Editing a nanobody against a cyclophilin TM1367-like protein

The binder covers a surface of the cyclophilin TM1367-like domain-containing protein where strands, loops and helices meet, mixing aromatic rings and prolines with polar groups and lysines. The binder is a nanobody, and numbering runs sequentially along each chain. All structures and binding effects here are computed estimates that still await experimental testing.

Target sequence: MRIKLIFDEKEEVLAELFDTGCAKAIYDILPIEANLNTWGDEFYFSIPLEYPLDETATLKVKAGDIGYWPPGKAMAIFFGPTPASVDENPVPASEVNIIGRLLEDPAKLKKFKKFKKIKIVSL

Starting nanobody: QVQLQESGGGLVQPGGSLRLSCAASGFTFSDYPMYWVRQAPEKGLEWVSTIFQDGIFKYYKDSVKGRFTVSRDNAKNTLYLQMNSLKPEDAAQYYCARDSEDPDISDYRGQGTQVTVSS

Folding the sequences together gives this model.
């Protein structure tokens, strides 16, 4: 399921949601608008969805992964190391459901850390 | 201008306790997750703990779980680290940190506070 990430109504990034229950639940509530938060090279933001950890739940993520983080009711977008990382790979604070991926170079998002808002739309 | 100042370090015996404080100014403290990192001599920076905005969600490096407690007081713009059952391997310069929105800066950190553990 193709989606578009729009940062401060200025920069757009293509992404894909997988065919999982959590990912479908997120797709069904698009469009989403939210205030961005950062945690190292991770964006996260609250969405109007409460969903438990599922069969995709993991601590093993990579740059370009999109997750759902139940404690914050949040989508998470990993694009590099987080404060918990020991190398260039992201480490989440706790398990996330893996719900999708970026279709563009994750390093592009490092320049977007100044942005305050995200909009997510279906394509 | 983001400013962070750590305090509360010192010399303790193994098994002892210390409480670190971090005074924050120049930003809306309650809008940001805050974290502690540490650096031992000739070692890289090591993440210790993170606390999210309202102080409910707290996460720890495995080696400090059950011994360290992170907390925050958003009314006082202050971050805390309670360190119990200190071990020689916990000896380090401790920094509080906040993420940077500037792509050229990885985070904002204070000057740090030294924790020394020896008999």
């Amino acid at each position: 399921m193709r989606i578009k990430l729009i940062f401060d109504e200025k920069e757009e990034v293509l992404a894909e949601l997988f065919d999982t229950g959590c990912a479908k639940a997120i797709y069904d509530i698009l469009p989403i608008e939210a205030n961005l938060n950062t945690w190292g090279d991770e964006f996260y933001f609250s969405i109007p969805l409460e969903y438990p950890l599922d069969e995709t739940a993991t601590l093993k993520v990579k740059a370009g992964d999109i997750g759902y983080w139940p404690p914050g009711k949040a989508m998470a977008i990993f694009f590099g190391p987080t404060p918990a990382s020991v190398d260039e790979n992201p480490v989440p604070a706790s398990e996330v459901n893996i719900i999708g991926r970026l279709l563009e170079d994750p390093a592009k998002l490092k320049k977007f850390k100044k942005f305050k808002k995200i909009k997510i739309v279906s394509l | 201008q983001v400013q962070l100042q750590e305090s509360g370090g010192g010399l303790v015996q193994p098994g002892g306790s210390l409480r670190l404080s971090c005074a924050a100014s120049g930003f809306t403290f309650s809008d940001y997750p805050m974290y502690w990192v540490r650096q031992a001599p000739e070692k890289g920076l090591e993440w210790v703990s993170t606390i999210f905005q309202d102080g409910i969600f707290k996460y720890y490096k495995d080696s400090v779980k059950g011994r360290f407690t992170v907390s925050r007081d958003n009314a006082k713009n202050t971050l805390y680290l309670q360190m119990n059952s200190l071990k020689p391997e916990d000896a380090a310069q401790y920094y509080c940190a906040r993420d940077s929105e500037d792509p050229d800066i990885s985070d904002y950190r204070g000057q740090g506070t030294q924790v020394t553990v020896s008999s």

Each design is made from the template, the best sequence so far, and compared with it. The first template is the starting nanobody, which cannot be placed reliably on the target.

Design 1 makes the edit F52->I in CDR2, where the contacts of the old ring are unknown. The edit is predicted to impair binding and is dropped. The placement remains uncertain, so the structure offers no explanation.

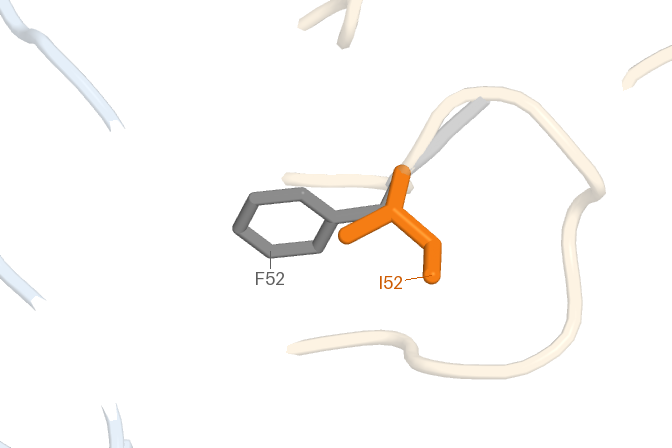
Binder edit F52->I, with the old side chain gray and the new one orange; target residues are blue in close-ups, though none is near enough here. Throughout, dashed lines are the polar contacts of just the one model drawn; only those that persist from model to model count as bonds in the text.

Design 2 makes D54->S, also in CDR2 and again without known contacts for the old residue. This is predicted to stabilize the complex, and S54 enters the template. The nanobody now has a defined placement, but the serine makes no lasting contact with the target. Removing the charge may help indirectly, perhaps through the shape of the loop.

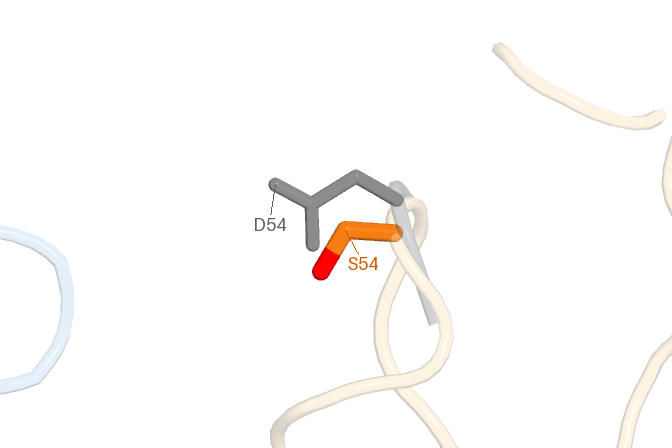
Binder edit D54->S, with no target residue near enough to draw.

Design 3 combines T50->V in CDR2 with D99->E in CDR3. Binder T50 rests against target W39, while binder D99 contacts target T38 and W39 and hydrogen-bonds to T38 and the G40 backbone. The pair is predicted to impair binding severely, and the template stands. No dependable binding mode remains. Losing the hydroxyl or lengthening the acid could each upset a close polar fit.

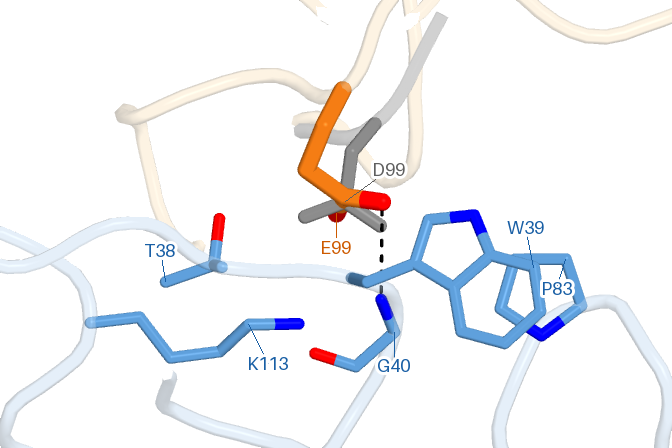
Binder edit D99->E beside target T38, W39 and G40.

Design 4 makes F57->L in CDR2, where the phenylalanine lies against target P71. Binding is predicted to improve greatly, so L57 is carried forward. The leucine contacts both W69 and P71 of the target, and hydrogen bonds appear from binder T50 to target W39 and from binder Q53 to target N37. The smaller, branched side chain probably lets the whole loop settle more snugly.

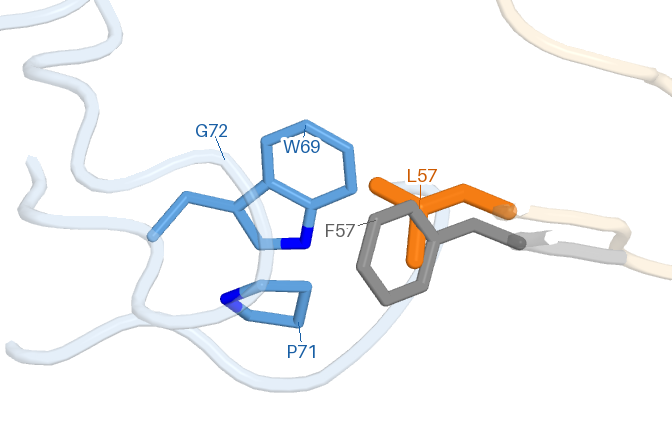
Binder edit F57->L with target W69, P71 and G72.

Design 5 pairs Y35->L in CDR1 with D107->Y in CDR3. Binder Y35 sits against target P83, and binder D107 has no regular partner. Together the edits are predicted to stabilize the complex, and both join the template. The leucine keeps the P83 contact and the new tyrosine grazes the same proline. Binder framework residue W47 now meets target W39, while binder P33 leaves that tryptophan and binder F52 leaves target A93. A less polar setting may suit the proline, but neither edit can be credited alone.

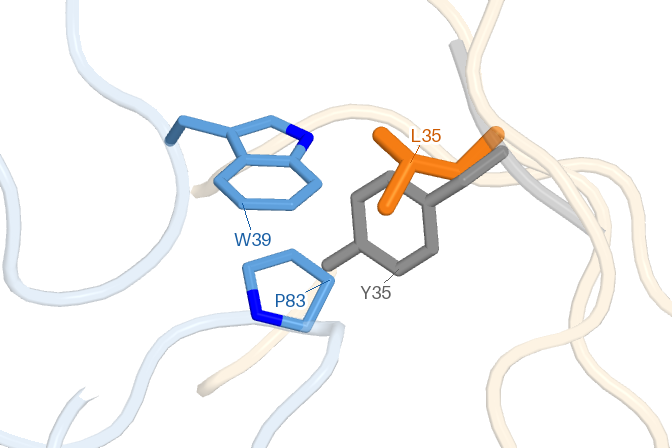
Binder edit Y35->L near target W39 and P83.

Design 6 makes T50->V and Y107->M. The threonine both touches and hydrogen-bonds to target W39, and the tyrosine only brushes target P83. The complex is predicted to be strongly destabilized, so neither edit is kept. Valine still touches W39 but cannot hydrogen-bond, and methionine finds no steady partner. Binder W47 and F52 also lose contact with target W39, and binder D99 loses its bond to that residue's backbone. Since valine is nearly the shape of threonine, the missing hydroxyl is a plausible cause here and in design 3, though each includes a second edit.

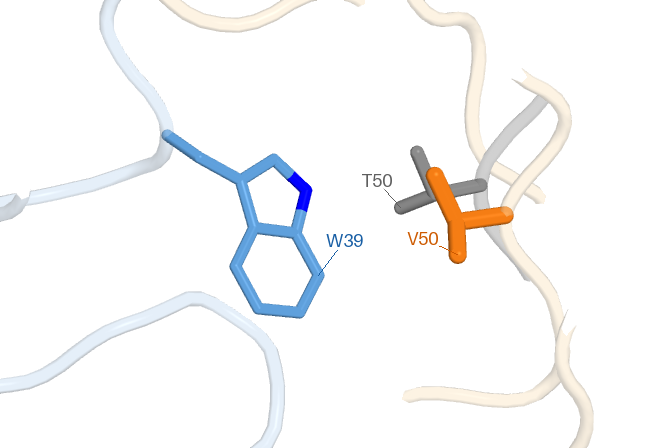
Binder edit T50->V next to target W39.

Design 7 makes E101->D in CDR3, where the glutamate lies along target K114 and forms a salt bridge with target K116. Predicted binding is essentially unchanged, and the template keeps E101. Aspartate gives up the K114 contact but holds the salt bridge, suggesting that charge matters more than length here.

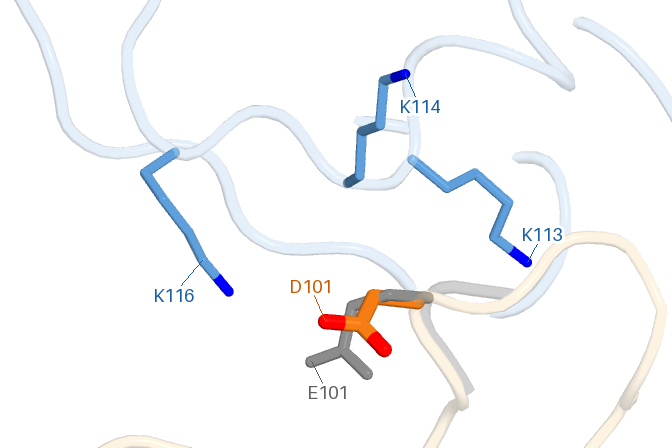
Binder edit E101->D with target K113, K114 and K116.

Design 8 makes I105->Y and Y107->F in CDR3. Binder I105 has no consistent contact, and binder Y107 just reaches target P83. The predicted stability of the complex stays about level, leaving the template as it is. The new tyrosine spreads over target G40, P81, T82 and P83, but the phenylalanine makes no steady contact and the salt bridge from binder E101 to target K116 disappears. Gains and losses may simply cancel.

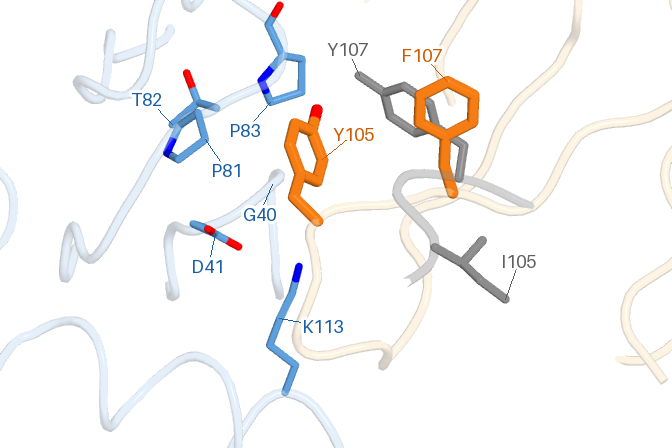
Binder edits I105->Y and Y107->F, the old binder overlaid on the new pose, near target G40, P81, T82 and P83.

Design 9 makes P33->L in CDR1, where the proline lightly touches target T38 and Y44. This is predicted to destabilize the complex markedly, and proline stays. Leucine presses against target W39 and Y44, while binder F52 loses its contact with W39. The larger side chain may crowd F52, or the loop may need the rigidity of proline.

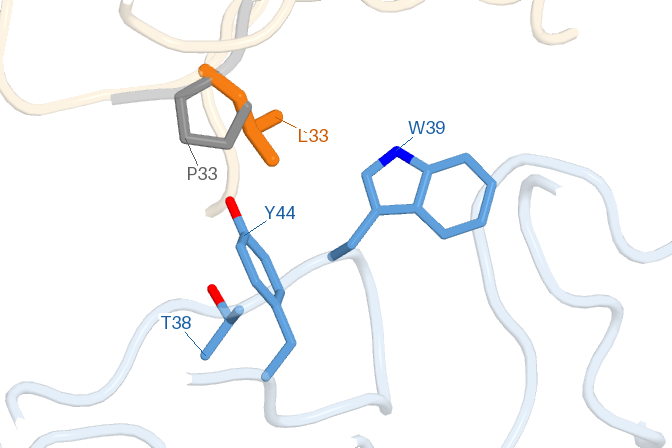
Binder edit P33->L facing target T38, W39 and Y44.

Design 10 joins T50->F with Y59->Q in CDR2. Binder T50 is hydrogen-bonded to target W39, and binder Y59 covers target W69, A93 and S94. A large impairment of binding is predicted, and both edits are discarded. The nanobody no longer has a clear position. A phenyl ring may be too bulky for the threonine's space, and glutamine lacks the broad face of tyrosine; either could be responsible.

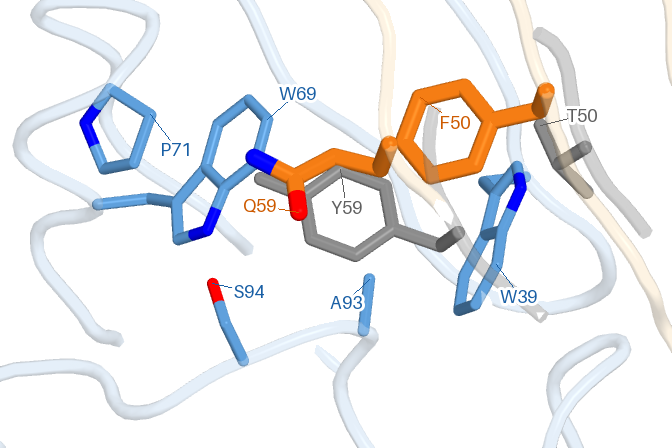
Binder edits T50->F and Y59->Q among target W39, W69, A93 and S94.

Design 11 makes Y59->M alone, replacing the ring that lies on target W69, A93 and S94. The edit is predicted to impair binding sharply, so the tyrosine remains. Methionine reaches W69 and A93 but not S94, and binder Y107 makes fuller contact with target P83. A flexible chain is probably a poor substitute for a flat, rigid ring on this patch.

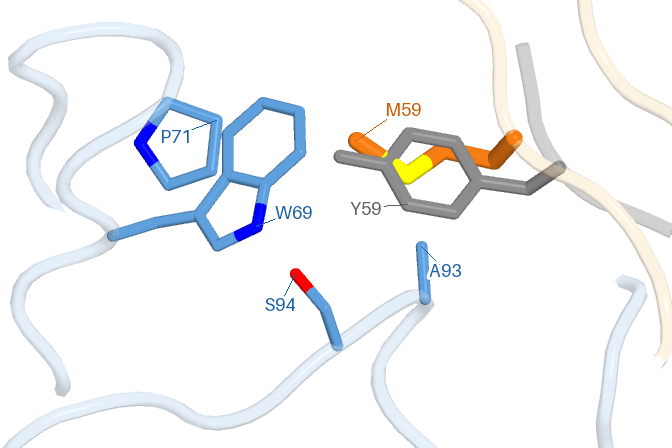
Binder edit Y59->M with target W69, P71, A93 and S94.

Design 12 combines D31->T in CDR1 with Y107->V. The old residues only skim the target, at N37 and P83 respectively. The edits are predicted to destabilize the complex greatly and are left behind. Threonine still skims N37, and valine has no lasting contact. Such small changes in contact do not explain the size of the effect.

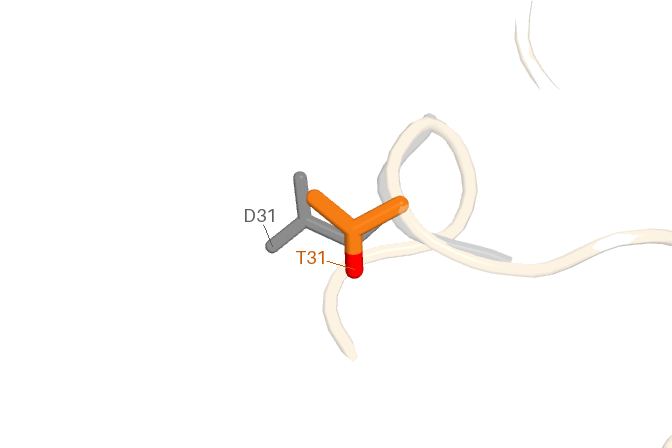
Binder edit D31->T, with no target residue within drawing range.

Design 13 makes D99->K and E101->K. Binder D99 hydrogen-bonds to the backbone of target W39 and G40, while binder E101 touches target K114 and pairs with target K116. Binding is predicted to be heavily impaired, and the template retains both acids. No trustworthy placement emerges. Lysine cannot accept hydrogen bonds as a carboxylate does, and the new positive charges are likely repelled by the target's lysines.

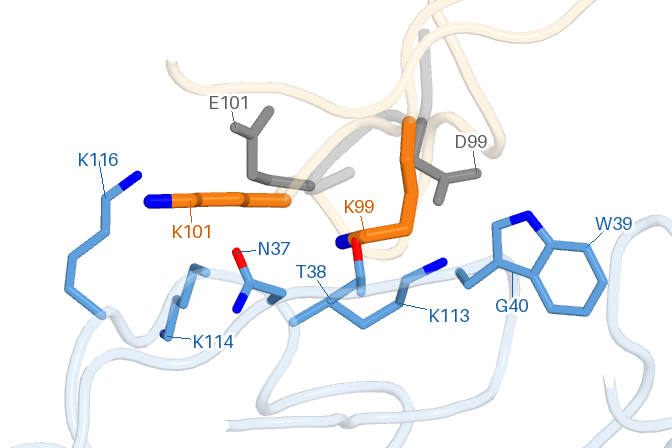
Binder edits D99->K and E101->K, overlaid on the template's pose, near target W39, G40, K114 and K116.

Design 14 makes E101->R alone, at the glutamate that meets target K114 and K116. This is predicted to destabilize the complex severely, and the template is unchanged. The binding mode again becomes uncertain. With aspartate tolerated at this position, repulsion between arginine and the lysine cluster is the likeliest reason.

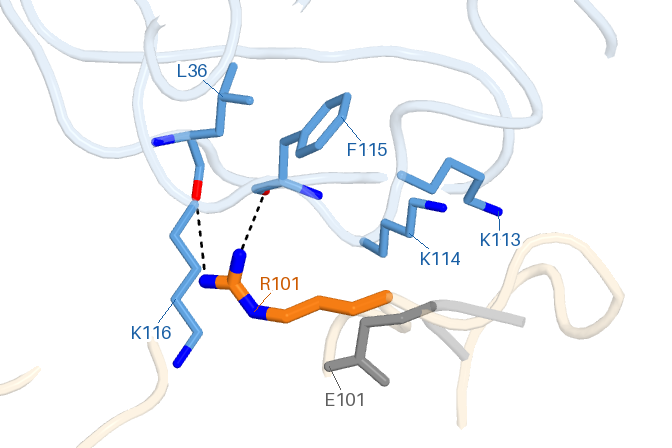
Binder edit E101->R beside target K113, K114 and K116.

Design 15 makes F52->V, where the phenylalanine nestles among target W39, Y44 and W69. The prediction is for greatly impaired binding, so F52 stays. The variant cannot be positioned with confidence. Valine is probably too small to span these aromatic residues, which would also fit the result for isoleucine in design 1.

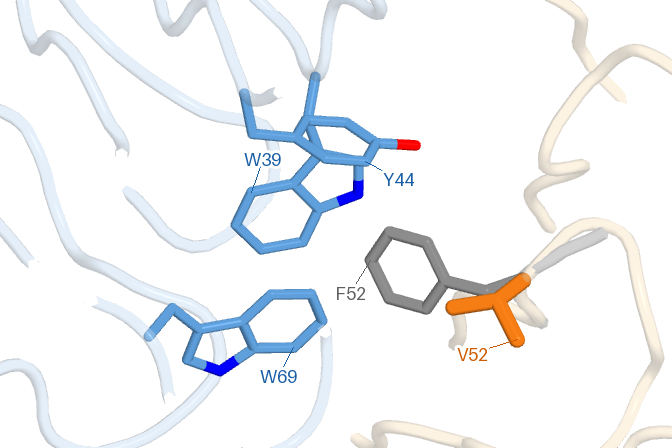
Binder edit F52->V, overlaid on the template's pose, with target W39, Y44 and W69.

Design 16 makes F52->W, replacing the same ring among target W39, Y44 and W69. It is predicted to destabilize the complex strongly and is not adopted. Tryptophan keeps those contacts and hydrogen-bonds to Y44, and binder Y59 gains a hydrogen bond to target S94, but binder E101 loses its salt bridge to target K116. Design 8 loses that bridge with no net cost, so the contacts explain this only partly. The larger ring may shift how the nanobody sits.

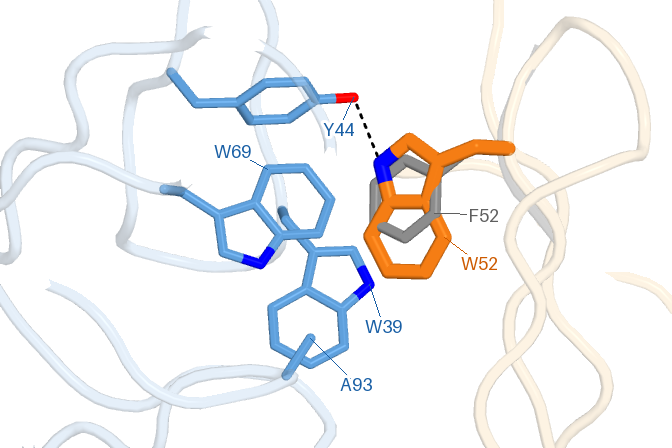
Binder edit F52->W with target W39, Y44, W69 and A93.

The best design overall is design 5, which carries Y35->L, D54->S, F57->L and D107->Y. Its interface is modelled with confidence, and it is predicted to bind far better than the starting nanobody.

Final sequence: QVQLQESGGGLVQPGGSLRLSCAASGFTFSDYPMLWVRQAPEKGLEWVSTIFQSGILKYYKDSVKGRFTVSRDNAKNTLYLQMNSLKPEDAAQYYCARDSEDPDISYYRGQGTQVTVSS

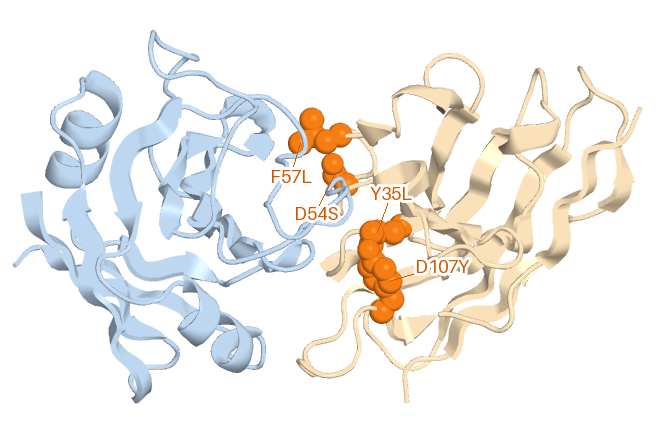
The whole final complex, with the target pale blue, the binder pale orange and side chains that differ from the start as orange spheres.

The predictions favor a binder whose CDR2 fits closely around target W39, Y44 and W69. On the binder, that means phenylalanine at 52, a small hydroxyl-bearing threonine at 50, leucine at 57 against target W69 and P71, and tyrosine at 59 over target W69, A93 and S94. Binder Q53 adds a hydrogen bond to target N37, while binder L35 and W47 give target P83 a nonpolar cover. Binder S54 and Y107 belong to the favored sequence despite little direct contact. In CDR3 the predictions favor acids, with aspartate at 99 for the backbone of target W39 and G40, and glutamate or aspartate at 101 for target K116.

They argue against positive charge in this acidic stretch of the binder, a smaller aliphatic or larger aromatic residue at 52, a flexible chain at 59, leucine at 33 and, less certainly, loss of the hydroxyl at 50. Extra contacts alone do not ensure better predicted binding; side chains that fit without disturbing their neighbors appear to serve this target best.